Designing a minibinder against a ParB-like nuclease domain-containing protein

The surface this binder covers runs from a helix and loop rich in charged side chains, across a largely nonpolar patch, to a C-terminal tail bearing aromatic residues. It belongs to a ParB-like nuclease domain-containing protein from Thermoactinomyces sp. DSM 45892. The binder has 92 residues in three helices.

Target sequence: MSTKSVVMIELDRIQIPYELAESKPREEKLERIRQHIQKSGELDEYIVVHQESLTLVDGYIRYLVARELGFTFVPVRWGNLREFGLYR

Starting design: SREERERERLAREYKRMILRTIREIVRLIREYRRTGDPEVLREIQRKLKELQKLVTKWHDLSDGHIDPDVFLMFLEVKAVTKQLVAEYEAAQ

Folding the sequences together gives this model.
Amino acid sequence: MSTKSVVMIELDRIQIPYELAESKPREEKLERIRQHIQKSGELDEYIVVHQESLTLVDGYIRYLVARELGFTFVPVRWGNLREFGLYR
Amino acid sequence: SREERERERLAREYKRMILRTIREIVRLIREYRRTGDPEVLREIQRKLKELQKLVTKWHDLSDGHIDPDVFLMFLEVKAVTKQLVAEYEAAQ
Repeated sequence: MSTKSVVMIELDRIQIPYELAESKPREEKLERIRQHIQKSGELDEYIVVHQESLTLVDGYIRYLVARELGFTFVPVRWGNLREFGLYR
Repeated sequence: SREERERERLAREYKRMILRTIREIVRLIREYRRTGDPEVLREIQRKLKELQKLVTKWHDLSDGHIDPDVFLMFLEVKAVTKQLVAEYEAAQ
């Protein structure tokens, strides 16, 4: 997917699915990402979000750190749900 | 490190299990749409519950950096299952 899909979205609009909310990110990964973002002052990677539902698809650790550090907007690339042709 | 290699190995195993379970649910969805058999719908729901646990574990093992296409497939299966349950309940 092309990076031309990147948009800035309010962090508070992003919905966290139950399965991600139940996951337990390792503290060492959180700390490493936190230090990166604090040094640069911005997220260095986009978060993948399903466009129609605003559900987070990828980038949960960056989401958590962005929220912790008080970001209002985050860079997002849209992910689209696809029907697999076989489950009709 | 050895621990990182083991986590990566296990994450790949969980991803494979997720894809397998998604394929089985898709087949069951097709069967349910053809037959309307409520036992098939109940089996779909049971497998979705197992899939949800696999997805959470896969996310843990991957430190929140996962294959977005696989997660999107999971979201679709969950959404379709919820729609089928709603249709079944409305018809009762």

All structures and outcomes here are computed predictions, and none has been tested by experiment. Each trial makes substitutions in the reference, the best binder so far, which is initially the starting design.

Trial 1. What happens when His59, in helix 2, changes to Met? Prediction: The design ranks far lower, and the reference stays. His59 rests against target Leu20, Ser23 and Tyr60 and hydrogen-bonds to that serine, whereas the variant cannot be placed reliably on the target. The ring's shape, its hydrogen bond or both probably matter.

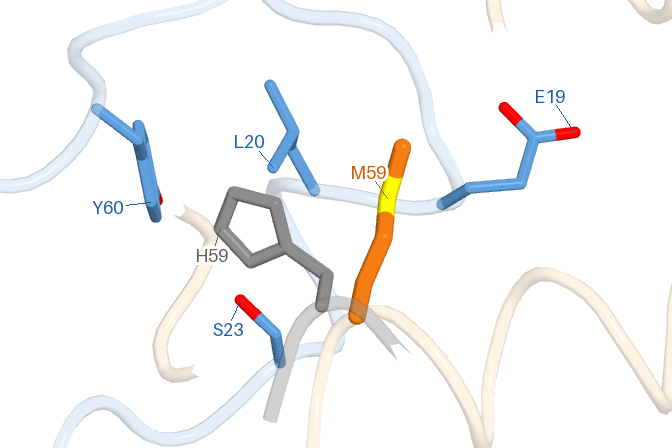
His59 to Met beside target Glu19, Leu20, Ser23 and Tyr60, with the old side chain gray, the new one orange and target residues blue. These views use one predicted model apiece and draw its polar contacts as dashes; the discussion ignores those that don't recur across predictions.

Trial 2. How do Val26 to Ala, Met73 to Lys and Glu76 to Phe fare together? Prediction: They are expected to hurt greatly and are dropped. In the reference, Val26 touches target Phe84 and Leu86, Met73 touches target Phe84, and Glu76 touches target Tyr87. No dependable binding arrangement emerges with all three changed, and this trial cannot assign the loss to any one.

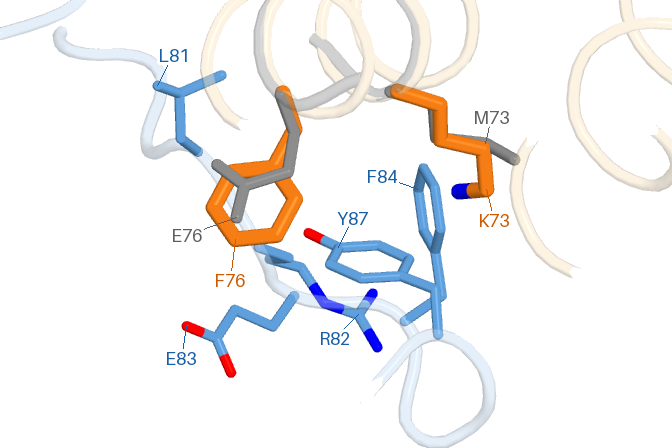
Glu76 to Phe and Met73 to Lys, laid onto the reference pose near target Leu81, Phe84 and Tyr87.

Trial 3. What follows from Asp60 to Tyr, Asp63 to Ser and Lys78 to Leu? Prediction: The modelled interaction gets much weaker, so none is kept. Asp60's hydrogen bond to the backbone of target Lys24 goes, as do the salt bridges from Asp63 to target Arg26 and from Lys78 to target Glu19. Tyr60 and Ser63 both reach target Arg26, but binder Glu4 loses its bridge to it. The new contacts seem a poor exchange for these charge pairs.

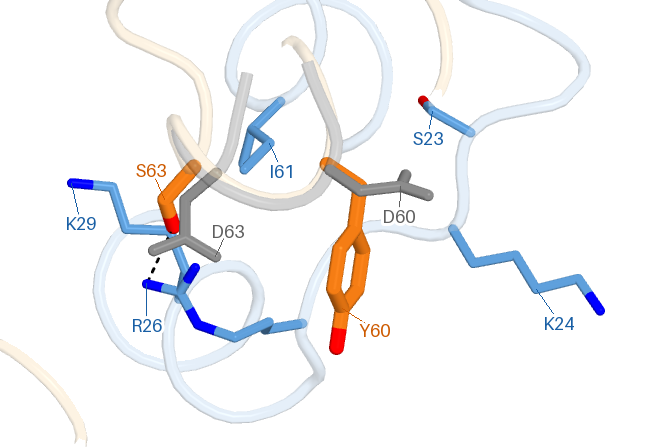
Asp63 to Ser and Asp60 to Tyr near target Ser23, Lys24, Arg26 and Lys29.

Trial 4. What do Pro68 to Asp, Leu72 to Ala and Val77 to Arg do in helix 3? Prediction: They are expected to reduce affinity sharply and are discarded. Pro68 only grazes the target, Leu72 nestles among target His50, Val57, Gly79, Asn80 and Leu81, and Val77 meets target Phe84. The variant has no convincing placement, plausibly because it removes nonpolar bulk while adding charges beside nonpolar surface.

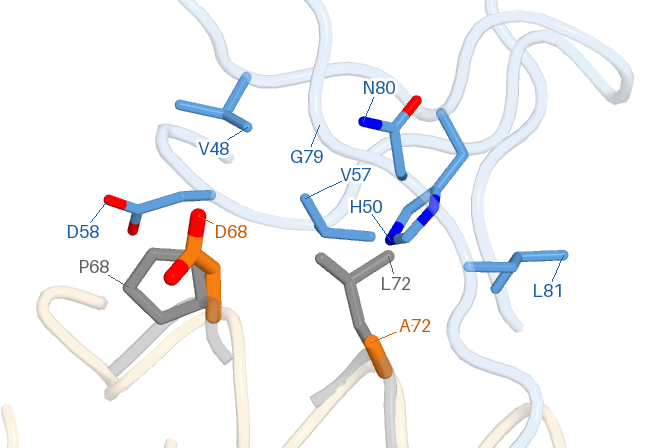
Leu72 to Ala and Pro68 to Asp near target Val48, His50, Val57, Asp58 and Leu81.

Trial 5. What does Met73 to Lys do alone? Prediction: The ranking is about the same, and the reference keeps Met73. Either side chain lies against target Phe84, suggesting that lysine's hydrocarbon stem can stand in for methionine. This substitution by itself therefore does not account for trial 2.

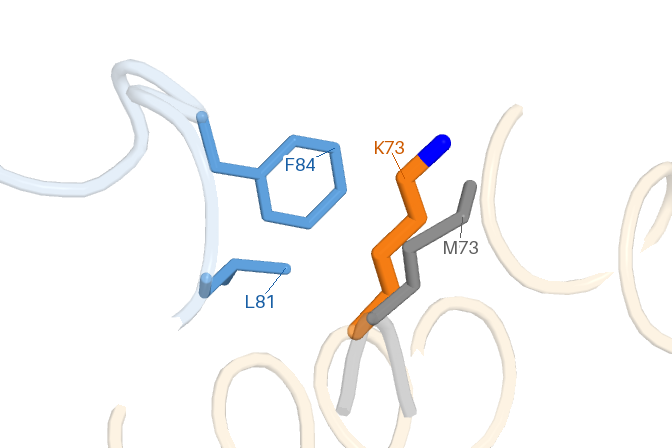
Met73 to Lys beside target Leu81 and Phe84.

Trial 6. How does the design respond to Asp60 to Thr, Met73 to Glu and Phe74 to Trp? Prediction: The modelled interface deteriorates badly, and the reference stands. Trp74 adds a hydrogen bond to target Glu19, but Thr60 lacks the bond to the backbone of target Lys24, and Glu73 leaves target Phe84. Binder Thr56 also loses its contacts. A loosened helix 2 may contribute, though no substitution is isolated.

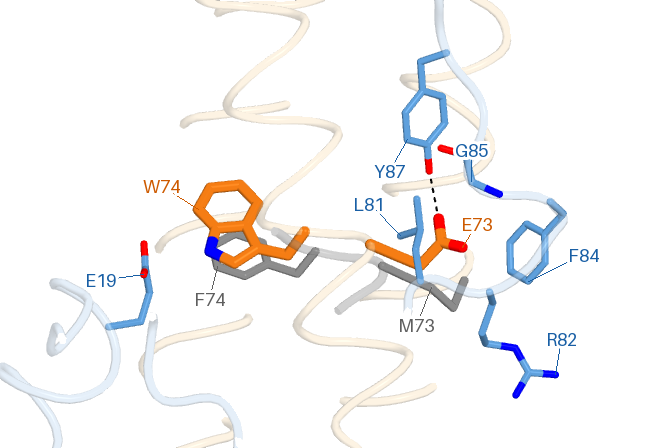
Met73 to Glu and Phe74 to Trp with target Glu19, Leu81, Phe84 and Tyr87.

Trial 7. What is the effect of Leu72 to Tyr? Prediction: The variant ranks far lower, so Leu72 stays. Tyrosine keeps leucine's neighbours and adds a hydrogen bond to the backbone of target Gly79. However, the backbone of binder Ile66 loses its bond to target Asp58, and binder Glu76 and Val77 part from the target's tail. The larger ring probably fits only by displacing other parts of the interface.

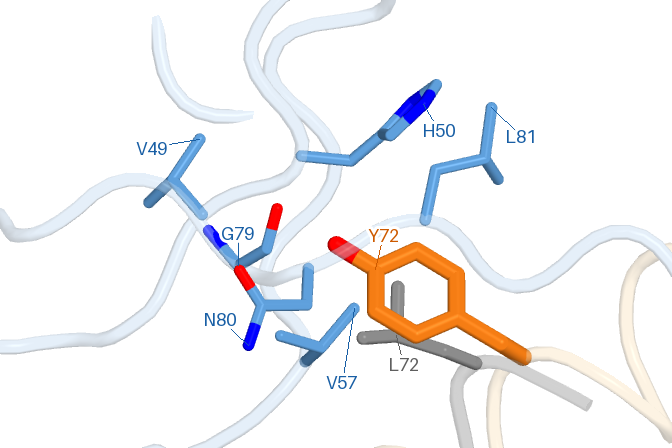
Leu72 to Tyr among target His50, Val57, Gly79, Asn80 and Leu81.

Trial 8. What comes of Asp63 to Leu, Met73 to Leu and Phe74 to Tyr? Prediction: The set is expected to hurt severely and is not adopted. Asp63, in a binder loop, pairs with target Arg26, while Met73 touches target Phe84 and Phe74 touches target Glu19. The variant yields no trustworthy complex. Losing the salt bridge is a possible cause shared with trial 3, but neither trial tests it alone.

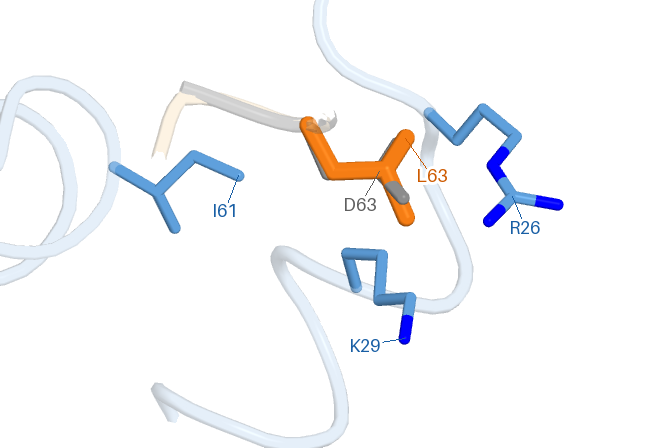
Asp63 to Leu, laid onto the reference pose near target Arg26, Lys29 and Ile61.

Trial 9. Where do Val26 to Thr, Gln52 to Asp and Phe71 to Tyr leave the design? Prediction: The modelled interaction gets far weaker, and all are dropped. In the reference, Gln52 hydrogen-bonds to target Glu19, and Phe71 sits on target Pro17, Leu20 and Val57. The variant's position is uncertain, but Asp52 might repel target Glu19, and the hydroxyls at binder positions 26 and 71 may suit their nonpolar surroundings poorly.

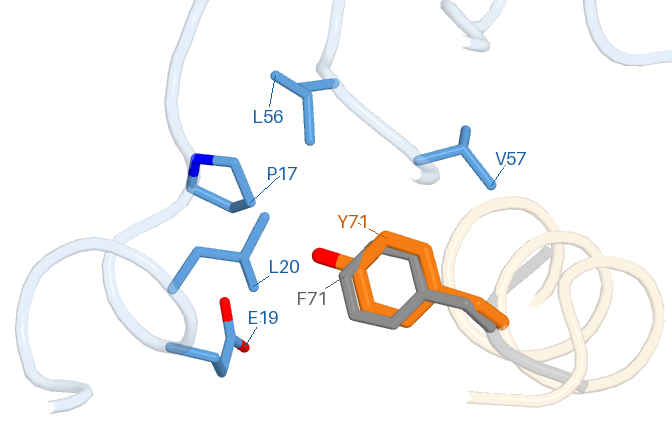
Phe71 to Tyr near target Pro17, Glu19, Leu20 and Val57.

Trial 10. What happens with Arg33 to Trp in helix 1? Prediction: It is expected to enhance affinity, and this variant becomes the reference. Arg33 touches only target Arg88, whereas tryptophan spreads across target Leu86, Tyr87 and Arg88. Binder Glu87 gains a salt bridge to target Arg88, although binder Glu76 and Val80 leave target Tyr87. The broad ring likely supports the tail better while removing a positive charge beside the target's arginine.

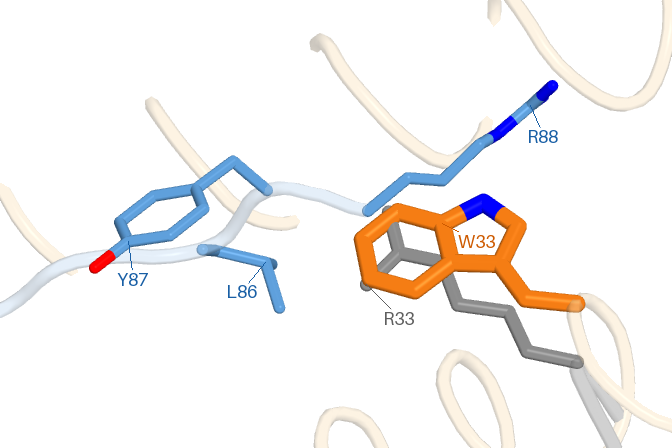
Arg33 to Trp beside target Leu86, Tyr87 and Arg88.

Trial 11. How does Trp33 to Phe compare? Prediction: It ranks lower, and Trp33 is retained. Phenylalanine makes no lasting contact with the tail that tryptophan covers. Target Tyr87 now meets binder Val26 and Ile29, while target Phe84 loses binder Val26 and Val77. An aromatic ring alone appears insufficient without tryptophan's reach.

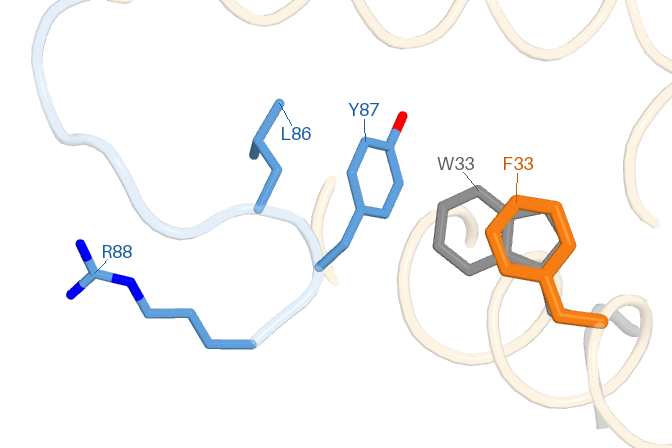
Trp33 to Phe with target Leu86, Tyr87 and Arg88.

Trial 12. What does the charge reversal Glu76 to Lys do? Prediction: Expected affinity is essentially unchanged, and Glu76 stays. In the current reference, glutamate lies against target Phe84 and Leu86; lysine lies against target Leu81 and Phe84. Neither forms a salt bridge to the target, which may explain why the sign of the charge matters little.

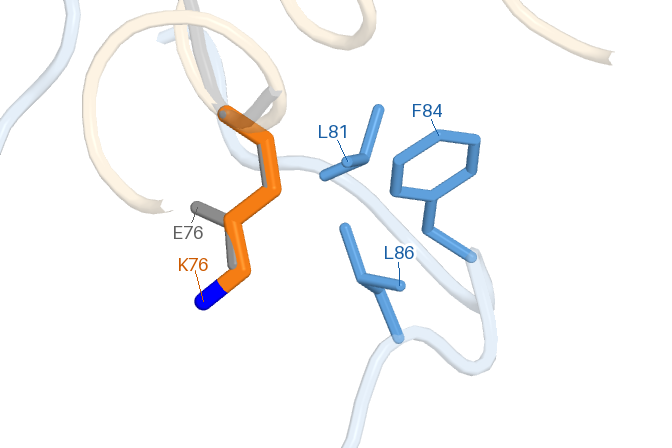
Glu76 to Lys near target Leu81, Phe84 and Leu86.

Trial 13. What results from Thr56 to Arg in helix 2? Prediction: The modelled interface deteriorates, so the reference holds. Threonine hydrogen-bonds to the backbone of target Glu19 and touches target Glu22 and Ser23. Arginine leans on both glutamates without forming a salt bridge. Its long, flexible chain may fit too poorly to repay the lost contacts.

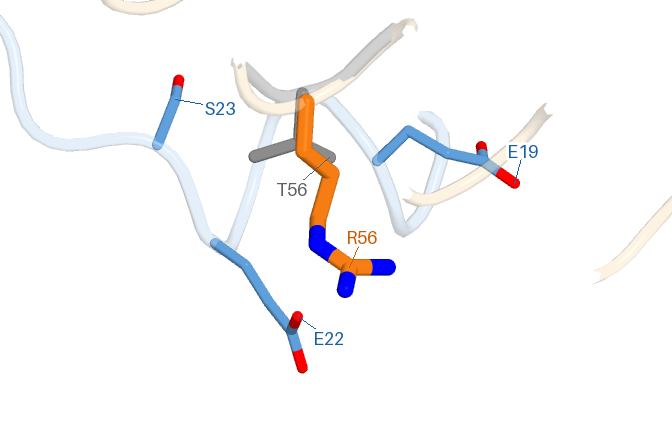
Thr56 to Arg beside target Glu19, Glu22 and Ser23.

Trial 14. How do Arg7 to Ile, Ile29 to Val and Glu87 to Arg fare? Prediction: They are expected to reduce affinity greatly and are set aside. Ile7 removes a like charge near target Arg26, yet binder Glu4 loses its salt bridge to that residue. Val29 preserves contact with target Leu86, while Arg87 gives up the bridge to target Arg88. The lost charge pairs offer a plausible explanation, with individual contributions unresolved.

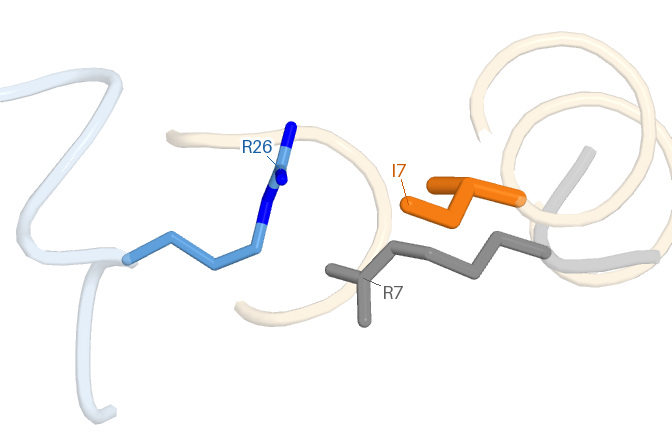
Arg7 to Ile near target Arg26.

Trial 15. What is the effect of Phe71 to Asn in helix 3? Prediction: The modelled interaction gets weaker, and Phe71 remains. Asparagine trades the ring's contacts with target Pro17, Leu20 and Val57 for a hydrogen bond to that valine's backbone. Binder His59 also loses its hold on target Ser23. This patch appears to favor nonpolar coverage over an added polar bond.

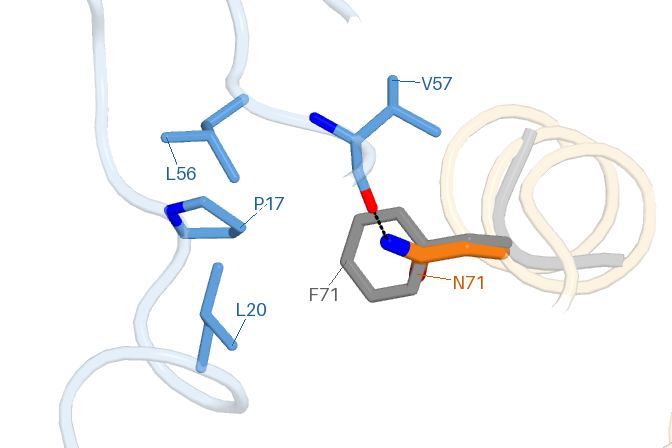
Phe71 to Asn among target Pro17, Leu20, Leu56 and Val57.

Trial 16. What follows from Val26 to Ala, Thr56 to Ile and Met73 to Lys? Prediction: The modelled interface improves, and all three enter the reference. Ala26 only brushes target Phe84 and Leu86, Lys73 stays on target Phe84, and binder Glu76 gains target Leu81. Ile56 rests on target Glu19 and Glu22 without threonine's hydrogen bond. Arg56 has the same partners in trial 13, so contacts alone do not explain the gain; a compact, branched shape may help, but it is not tested separately. Since Ala26 and Lys73 are tolerated here, suspicion in trial 2 shifts toward Glu76 to Phe, albeit in a different background.

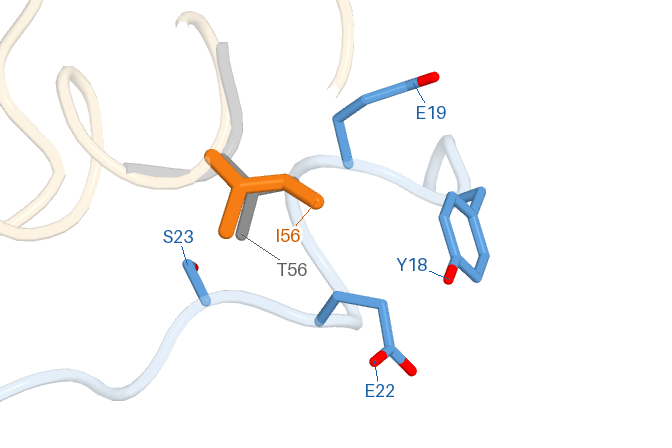
Thr56 to Ile near target Tyr18, Glu19, Glu22 and Ser23.

Trial 17. What does Ile66 to Leu do in the loop before helix 3? Prediction: The design ranks about level, and Ile66 is kept. Both residues hydrogen-bond to target Asp58 through their backbone, so exchanging similar side chains probably matters little.

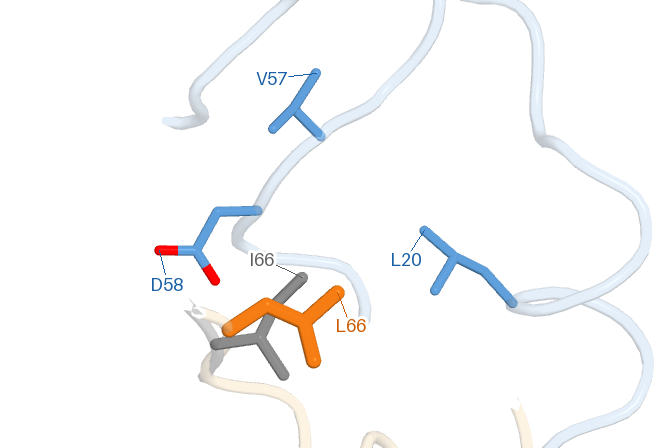
Ile66 to Leu beside target Leu20, Val57 and Asp58.

Trial 18. How does Ile22 to Val in helix 1 compare? Prediction: The modelled interaction is about as strong, and the reference is unchanged. Valine still reaches target Phe84, suggesting that isoleucine's extra carbon contributes little.

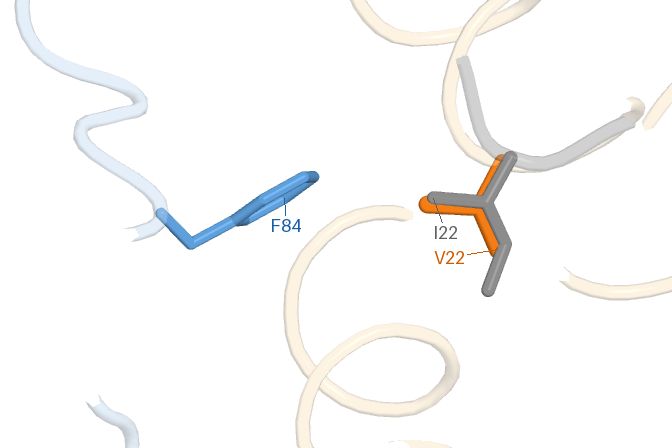
Ile22 to Val beside target Phe84.

Trial 19. What happens with Trp33 to Arg in this background? Prediction: It is expected to hurt, so Trp33 stays. Arginine hydrogen-bonds to the backbone of target Leu86 but gives up tryptophan's broad contact with the tail. Binder Glu76 and Val80 regain target Tyr87, while binder Ile29 leaves target Leu86 and binder Glu87 loses its bridge to target Arg88. This largely reverses trial 10 and supports the explanation given there.

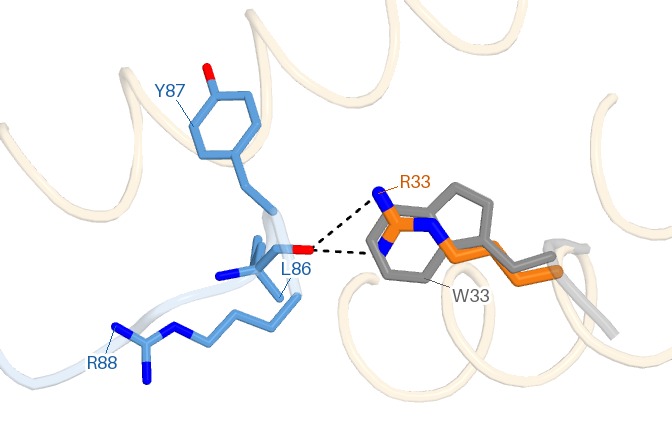
Trp33 to Arg near target Leu86, Tyr87 and Arg88.

The best design overall comes from trial 16 and carries Val26 to Ala, Arg33 to Trp, Thr56 to Ile and Met73 to Lys. It ranks higher than the start, and its interface is predicted with confidence.

Final design: SREERERERLAREYKRMILRTIREIARLIREYWRTGDPEVLREIQRKLKELQKLVIKWHDLSDGHIDPDVFLKFLEVKAVTKQLVAEYEAAQ

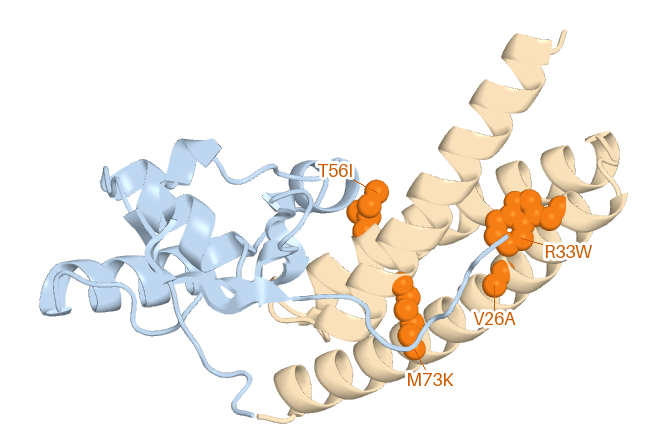
The whole final complex, with the target pale blue, the binder pale orange and side chains that differ from the start as orange spheres.

For this target, the predictions favor a binder with nonpolar Phe71 and Leu72 around target Val57, His59 supplying a ring and a hydrogen bond at target Ser23, and a broad Trp33 against the tail. Single substitutions support each choice, and argue against Asn71, Tyr72, Met59, and Phe or Arg at position 33. Binder position 56 appears to suit branched Ile or Thr better than Arg.

With less certainty, because the evidence comes from combined substitutions, the predictions favor keeping the polar partners: binder Glu4 and Asp63 for target Arg26, binder Lys78 for target Glu19, binder Glu87 for target Arg88, and binder Asp60 for the backbone of target Lys24. Binder positions 22 and 66 tolerate a similar aliphatic residue, and 73 and 76 tolerate lysine. The trade to avoid is a new hydrogen bond gained at the cost of existing close packing.